User: The target is a fimbrial protein from Burkholderia pseudomallei: GATAFDISVSCDEYAGNVVTSFEHGPTANENGNLDVEDPNDGQSATGVQIQLVNGDVSPIKVGDLSTMKTVPVEASTPTPIPFFARYYATGKSGAGKVRTHVTFVIQML

The starting binder is a nanobody: DVQLQASGGGSVQAGGSLRLSCVASQNLSSINTVGWYRQVPGSQRERVALIMEEDISYAGSVEGRFTISRDNAKNSIYLQMNNLKPEDSAVYYCRAFKDTYYWGQGTQVTVSS

A model of the two together, with the target as the first chain:
Amino acid sequence: GATAFDISVSCDEYAGNVVTSFEHGPTANENGNLDVEDPNDGQSATGVQIQLVNGDVSPIKVGDLSTMKTVPVEASTPTPIPFFARYYATGKSGAGKVRTHVTFVIQML
Amino acid sequence: DVQLQASGGGSVQAGGSLRLSCVASQNLSSINTVGWYRQVPGSQRERVALIMEEDISYAGSVEGRFTISRDNAKNSIYLQMNNLKPEDSAVYYCRAFKDTYYWGQGTQVTVSS
Repeated sequence: GATAFDISVSCDEYAGNVVTSFEHGPTANENGNLDVEDPNDGQSATGVQIQLVNGDVSPIKVGDLSTMKTVPVEASTPTPIPFFARYYATGKSGAGKVRTHVTFVIQML
Repeated sequence: DVQLQASGGGSVQAGGSLRLSCVASQNLSSINTVGWYRQVPGSQRERVALIMEEDISYAGSVEGRFTISRDNAKNSIYLQMNNLKPEDSAVYYCRAFKDTYYWGQGTQVTVSS
């Protein structure tokens, strides 16, 4: 199944739309997914990647702003923006630890 | 534009049950993700449960006690809350995830010990 997480946005005086984007960093791959960290440590899962998904279930390509959603926010009101992380199989899966990371940026439009 | 109207809140003793309802202004069959959030005064709104197409996700604190469902024929989203605890006291909001993300009006749930 998918693991849900929220990024909450609170802007003191801004009311309008925001976009959350995920930056293409060391874990980002050519599928637009995230790689499992420490792949050769003997304890990490194999044959899988982590796919990020928007709240409406549309897939995210890490580093591609066109795959992100515009979300309305109100001033001084924390607004949770949901995302999901799903396993994405790339071959025969091997059991193990799954750890990954990504940097995000919030843009006020 | 999606309008959402939540109802069903109230006061209940710990261990009791409540069922929240949320009626949408649009045909729910065109909306892949719907859900419930809750907010305790002074805190952020936290995710309680989502239906994401055919998948369902629950916050760990409510798993096994709450059940989210939807009835597309009635344009309604439900949250069955069993074995309620005082920690479940909050304003509950329904939410729809479409072209942008829409909130419903809140409904108060108060659980007495």

Where does it sit on the target?

Advisor: It covers several strands and adjoining loops. Its CDRs gather around target G55, D56, V57, P82 and F84, while its framework reaches target A4, D6, S8 and P80. Numbering is sequential along each chain and follows no antibody scheme. The structures are modelled, so every effect on binding is a prediction rather than a measurement.

User: With the best design so far always serving as the reference, how does binding shift, if at all, with Y101->F?

Advisor: It is predicted to shift downward. In CDR3, Y101 hydrogen-bonds to the target's G55 backbone and lies against target K69, V71 and P82. Phenylalanine, lacking the hydroxyl, touches target V71, I81 and P82. Binder Q44 and F97 also lose contacts, so the missing hydroxyl bond may not be the cause. Y101 stays.

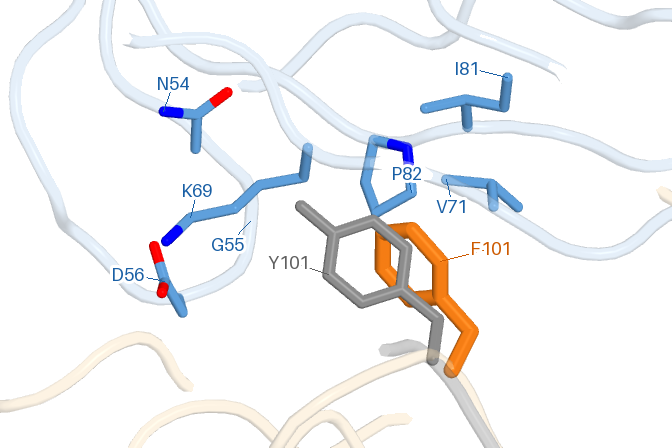
Y101->F, with the old side chain gray, the new one orange, and target residues including G55, V71 and P82 blue. Each close-up shows one of several predicted models, with close polar atoms joined by dashes; only those that persist from model to model count as bonds in the text.

User: Is S57->N a neutral change for binding?

Advisor: No, it is predicted to be beneficial, and this variant becomes the reference. Both side chains at this CDR2 position only graze target A4. Binder R47 loses its hydrogen bond to that residue's backbone and binder M52 leaves target V57, so the contacts don't explain the gain.

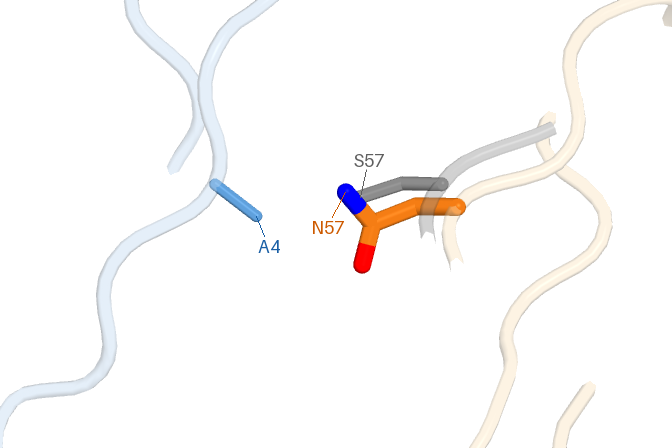
S57->N beside target A4.

User: Is the Y101->M variant stronger or weaker than the reference?

Advisor: Neither, it is predicted to be about on par, and the reference stands. Methionine keeps only target V71 of tyrosine's partners. Other contacts rearrange, with binder N32 meeting target D56 and binder T33 meeting target F84, which may offset the losses.

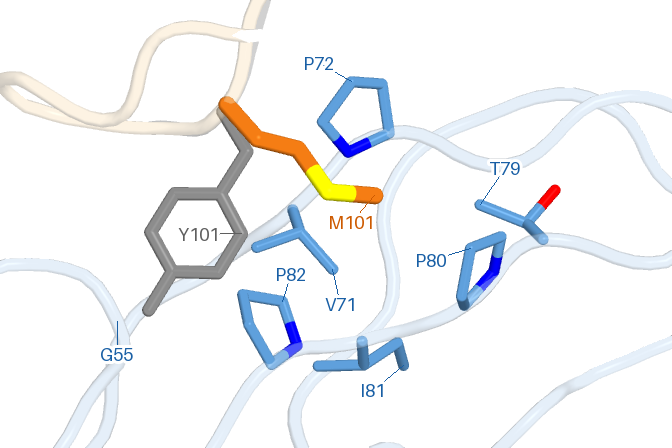
Y101->M near target G55, V71 and P82.

User: Does binding go down after F97->Q?

Advisor: Yes, predicted binding falls steeply. In CDR3, F97 rests against target G55, D56 and P82. With glutamine, the binder has no reliable modelled placement. A flexible polar amide probably cannot replace a broad ring lying against loop and proline.

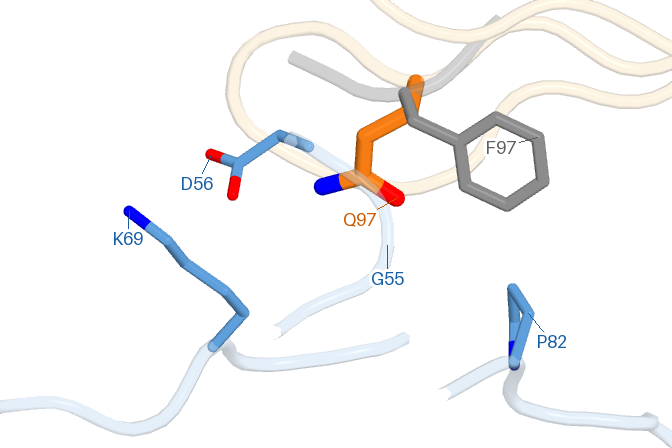
F97->Q with target G55, D56, K69 and P82.

User: Is the T33->R variant a stronger binder?

Advisor: No, it is predicted to be far weaker. T33, in CDR1, sits against target G55 and hydrogen-bonds to its backbone. Arginine yields no dependable complex, perhaps because it is too long for such a close approach.

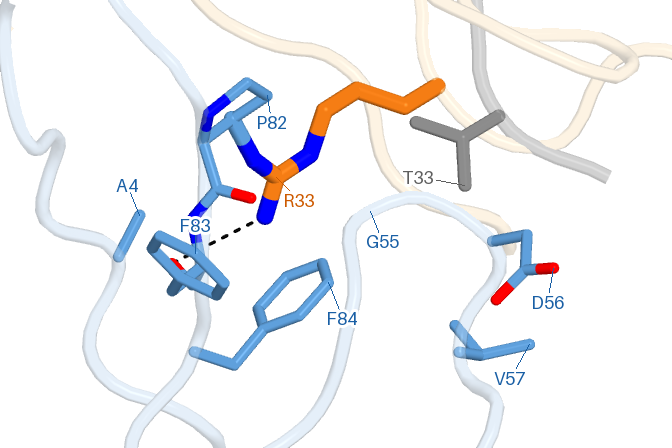
T33->R near target G55, V57 and F84.

User: How does binding shift with F97->N?

Advisor: It shifts sharply downward in the prediction. The ring that covers target G55, D56 and P82 is gone, and the binding arrangement becomes uncertain. Both amides fare badly, suggesting that this position needs a large nonpolar surface.

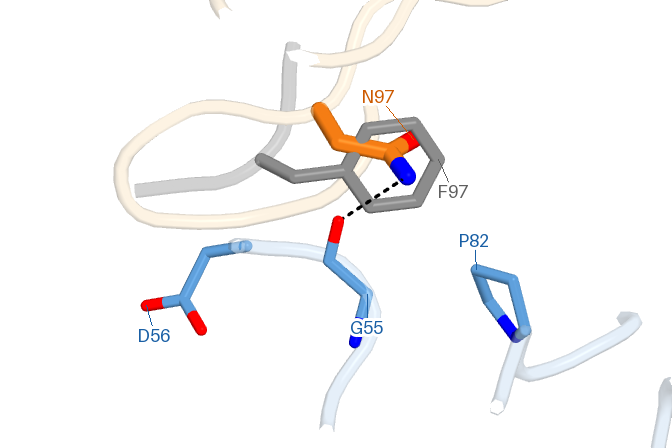
F97->N with target G55, D56 and P82.

User: Is N57->L neutral?

Advisor: No, it is predicted to be detrimental, so N57 stays. Where asparagine brushes target A4, leucine reaches target F84. Binder M52 regains target V57, but binder T33 loses its packing against target G55. An added hydrophobic contact may not be worth disturbing the neighbours.

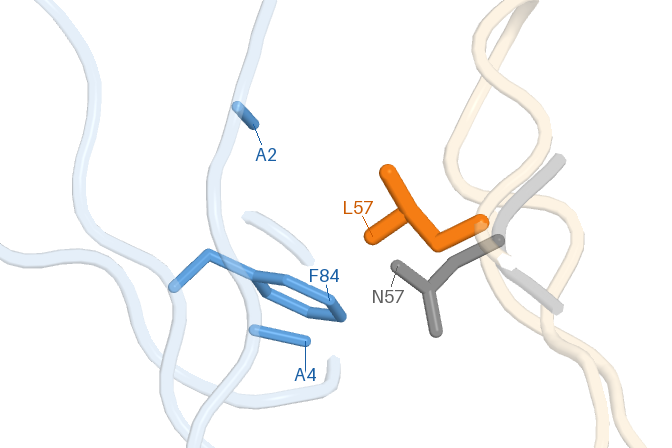
N57->L near target A2, A4 and F84.

User: Is T33->K/E53->A/Y101->F stronger or weaker than the reference?

Advisor: Much weaker, by prediction, with no trustworthy placement on the target. The substitutions replace both T33 and Y101, which hydrogen-bond to target G55, and shorten CDR2's E53, which touches target V57. Y101->F is unfavorable alone, and lysine may crowd the loop as suspected for arginine, but no single substitution can take the blame.

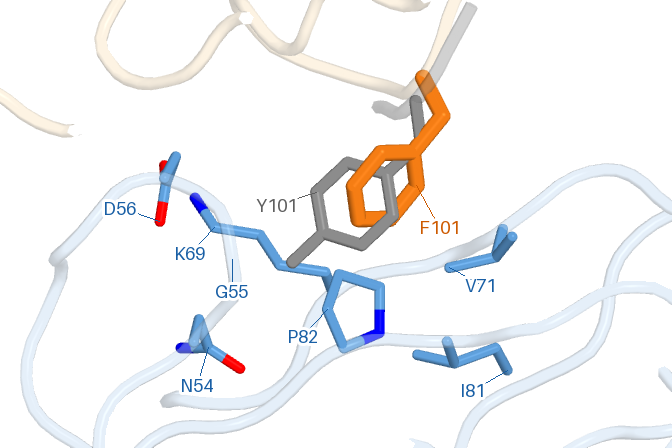
Y101->F from this variant, laid onto the earlier design's pose, near target G55, V71 and P82.

User: Does binding drop after M52->E?

Advisor: Yes, a large drop is predicted. M52 in CDR2 leans on target F84, and with glutamate the complex cannot be modelled confidently. Burying a negative charge beside that aromatic ring is probably costly.

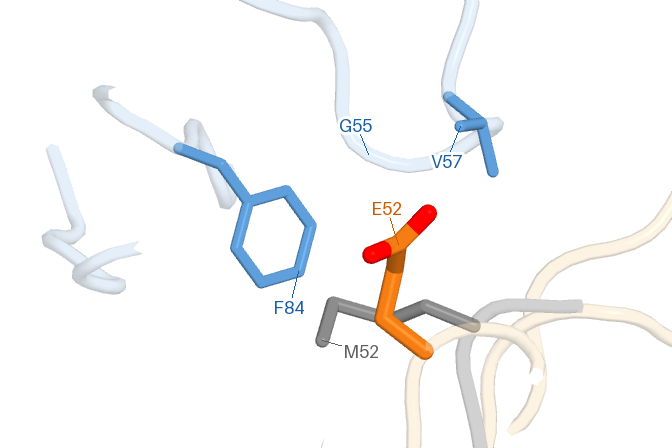
M52->E with target G55, V57 and F84.

User: Is the M52->F variant a stronger binder?

Advisor: Yes, it is predicted to be stronger and becomes the reference. Phenylalanine keeps methionine's contact with target F84 and adds target A2, V53, G55 and V57, apparently filling a mostly nonpolar patch. Binder E53 also gains a salt bridge to target R86, and binder D55 meets target G1, although binder Y101 gives up its hydrogen bond to target G55.

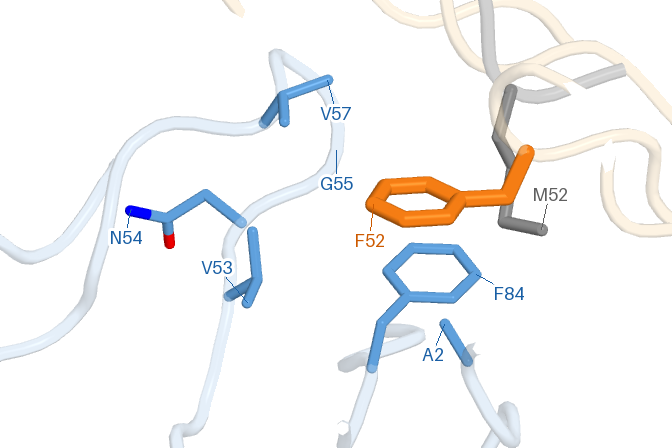
M52->F among target A2, V53, G55, V57 and F84.

User: Which way, if any, does E53->Y move binding?

Advisor: Predicted binding moves far downward, so E53 stays. Tyrosine keeps the contact with target V57 but loses the salt bridge to target R86. Binder F52 also leaves target V53 and G55, while binder F97 and Y101 recover earlier contacts. With so much moving, the drop cannot be pinned on the salt bridge.

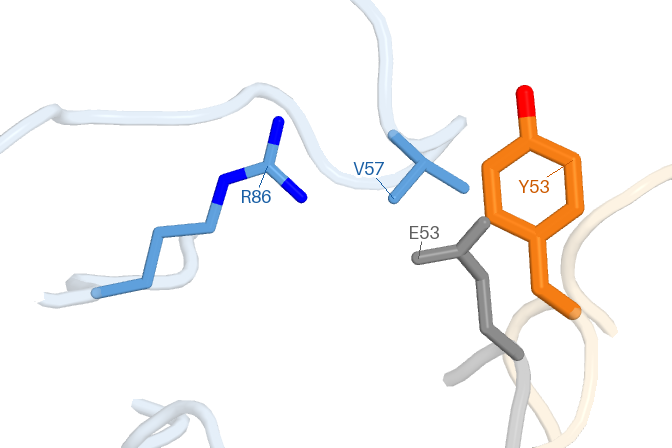
E53->Y beside target V57 and R86.

User: Is T33->V neutral as far as binding goes?

Advisor: No, it is predicted to be very detrimental, leaving no well-defined complex. T33 now touches target G55 and F84. Valine is nearly the same size but has no hydroxyl, which suggests that the hydrogen bond to the target's G55 backbone matters as well as fit.

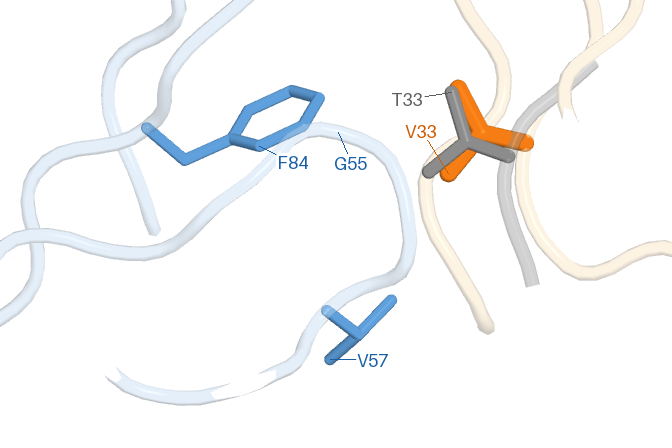
T33->V with target G55, V57 and F84.

User: Does L50->M/K98->R/Y101->W bind more strongly or more weakly than the reference?

Advisor: More strongly, according to the prediction, and all three substitutions enter the reference. In CDR2, M50 touches target P82 and F84 as leucine does, and in CDR3, R98 skims target D56 as lysine does. W101 trades tyrosine's hydrogen bond to the target's P82 backbone for packing across target G55, P82 and F84. Binder R95 also settles against that proline. The larger ring is a plausible contributor, but this variant doesn't isolate it.

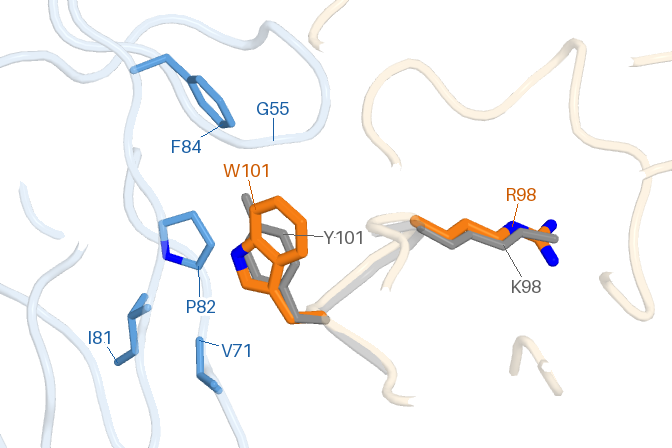
Y101->W and K98->R, with target G55, V71, P82 and F84.

User: Does binding go down with D55->F?

Advisor: Yes, it is expected to go down. Binder D55, in CDR2, touches target G1 and hydrogen-bonds to the target's A2 backbone. Phenylalanine touches both but loses the bond, so the target's N-terminus seems to prefer a polar partner.

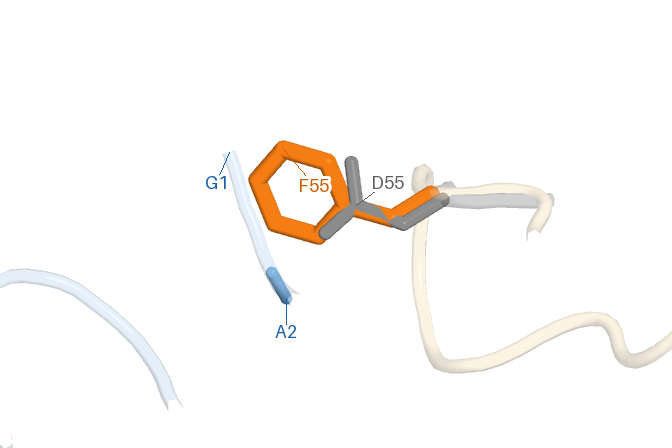
D55->F beside target G1 and A2.

User: On the current reference, does E53->Y make a stronger binder?

Advisor: No, it is predicted to bind about as well, and is not kept. Tyrosine again holds target V57 and loses the salt bridge to target R86, but now the other contacts stay put. The cost of this substitution appears to depend on the surrounding residues.

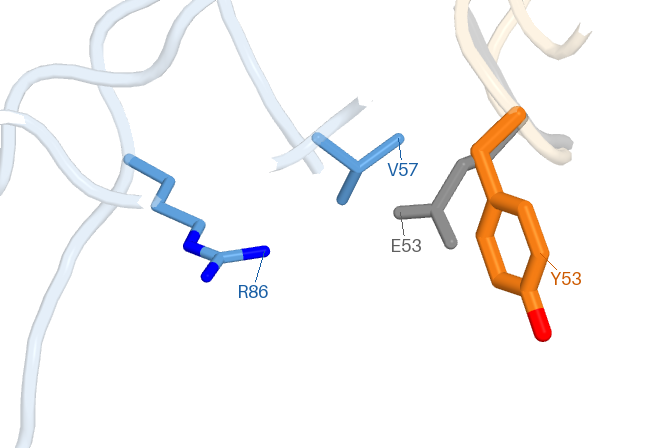
E53->Y with target V57 and R86.

User: How does binding shift with S29->A/R98->A/W101->Y?

Advisor: It is computed to shift far downward. Position 29 in CDR1 makes no lasting contact either way, and position 98 still only grazes target D56. Tyrosine gains target V71 and a hydrogen bond to the target's P82 backbone, but loses target F84. Binder T33 and R95 also lose some packing. This fits a role for tryptophan, though the alanines may contribute to the drop.

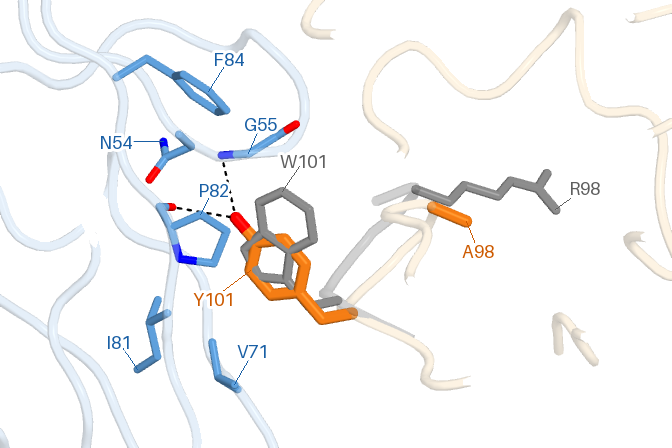
W101->Y and R98->A, with target G55, V71, P82 and F84.

User: Is E53->L a neutral change?

Advisor: Yes, it is predicted to be neutral, and the reference is unchanged. Leucine preserves the contact with target V57 without pairing with target R86, again suggesting that the salt bridge is dispensable in this background.

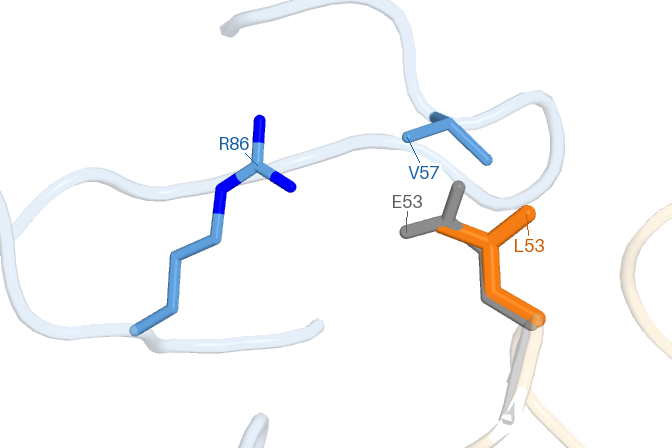
E53->L beside target V57 and R86.

User: Is the W101->L variant stronger or weaker than the reference?

Advisor: Far weaker in the prediction. Leucine keeps target P82 and picks up target V71, but no longer reaches target G55 or F84. Binder T33, M50 and F52 lose packing too, while binder F97 gains some. Tryptophan's broad ring probably spans this patch and steadies its neighbours.

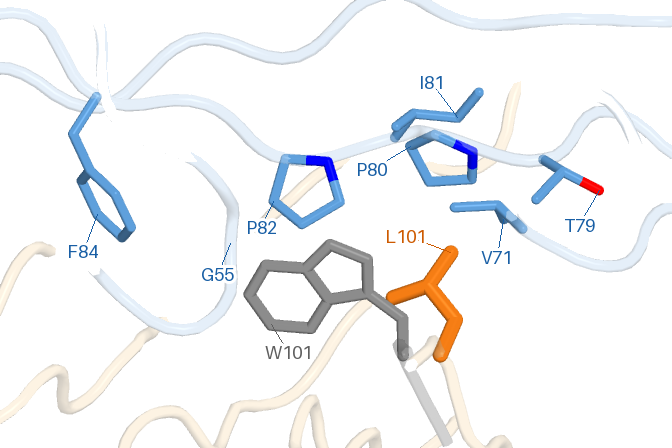
W101->L near target G55, V71, P82 and F84.

User: Which design is best overall?

Advisor: The one carrying L50->M/M52->F/S57->N/K98->R/Y101->W. It is predicted to bind far better than the starting nanobody, and its interface is modelled with confidence.

Its sequence is: DVQLQASGGGSVQAGGSLRLSCVASQNLSSINTVGWYRQVPGSQRERVAMIFEEDINYAGSVEGRFTISRDNAKNSIYLQMNNLKPEDSAVYYCRAFRDTWYWGQGTQVTVSS

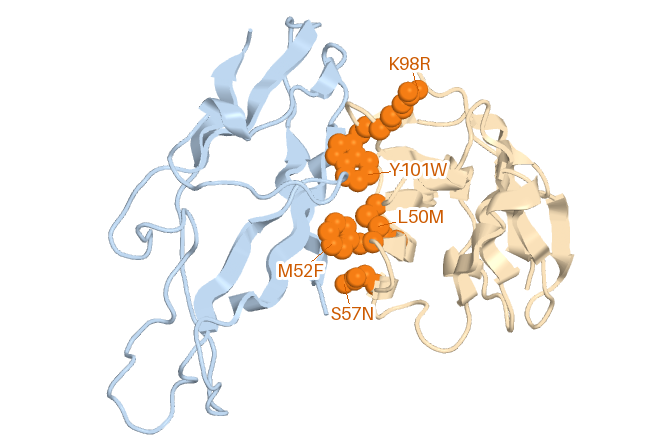
The whole final complex, with the target pale blue, the binder pale orange, and side chains that differ from the start as orange spheres.

User: What does this target want from a binder?

Advisor: The predictions favor aromatic cover over the target's G55 to V57 loop and nearby P82 and F84, supplied by binder F52, F97 and W101, with M50 alongside. They also favor small polar side chains facing exposed backbone: binder T33 for target G55, binder D55 for target A2, and binder N57, which in the final model hydrogen-bonds to target A2 and A4.

Around that core, binder Y37 and R47 engage target D6, binder Q44 bonds to target S8, and binder R95 and W103 meet target P80, though no variant tests these positions. The separate value of M50 and R98 is also unresolved. Position 53 accepts leucine or tyrosine in the final background, but glutamate is the safer choice given tyrosine's cost in the earlier one.

The predictions argue against long charged residues or valine at binder position 33, glutamate at 52, amides at 97, leucine in place of W101, and swapping the polar residues at 55 and 57 for hydrophobic ones.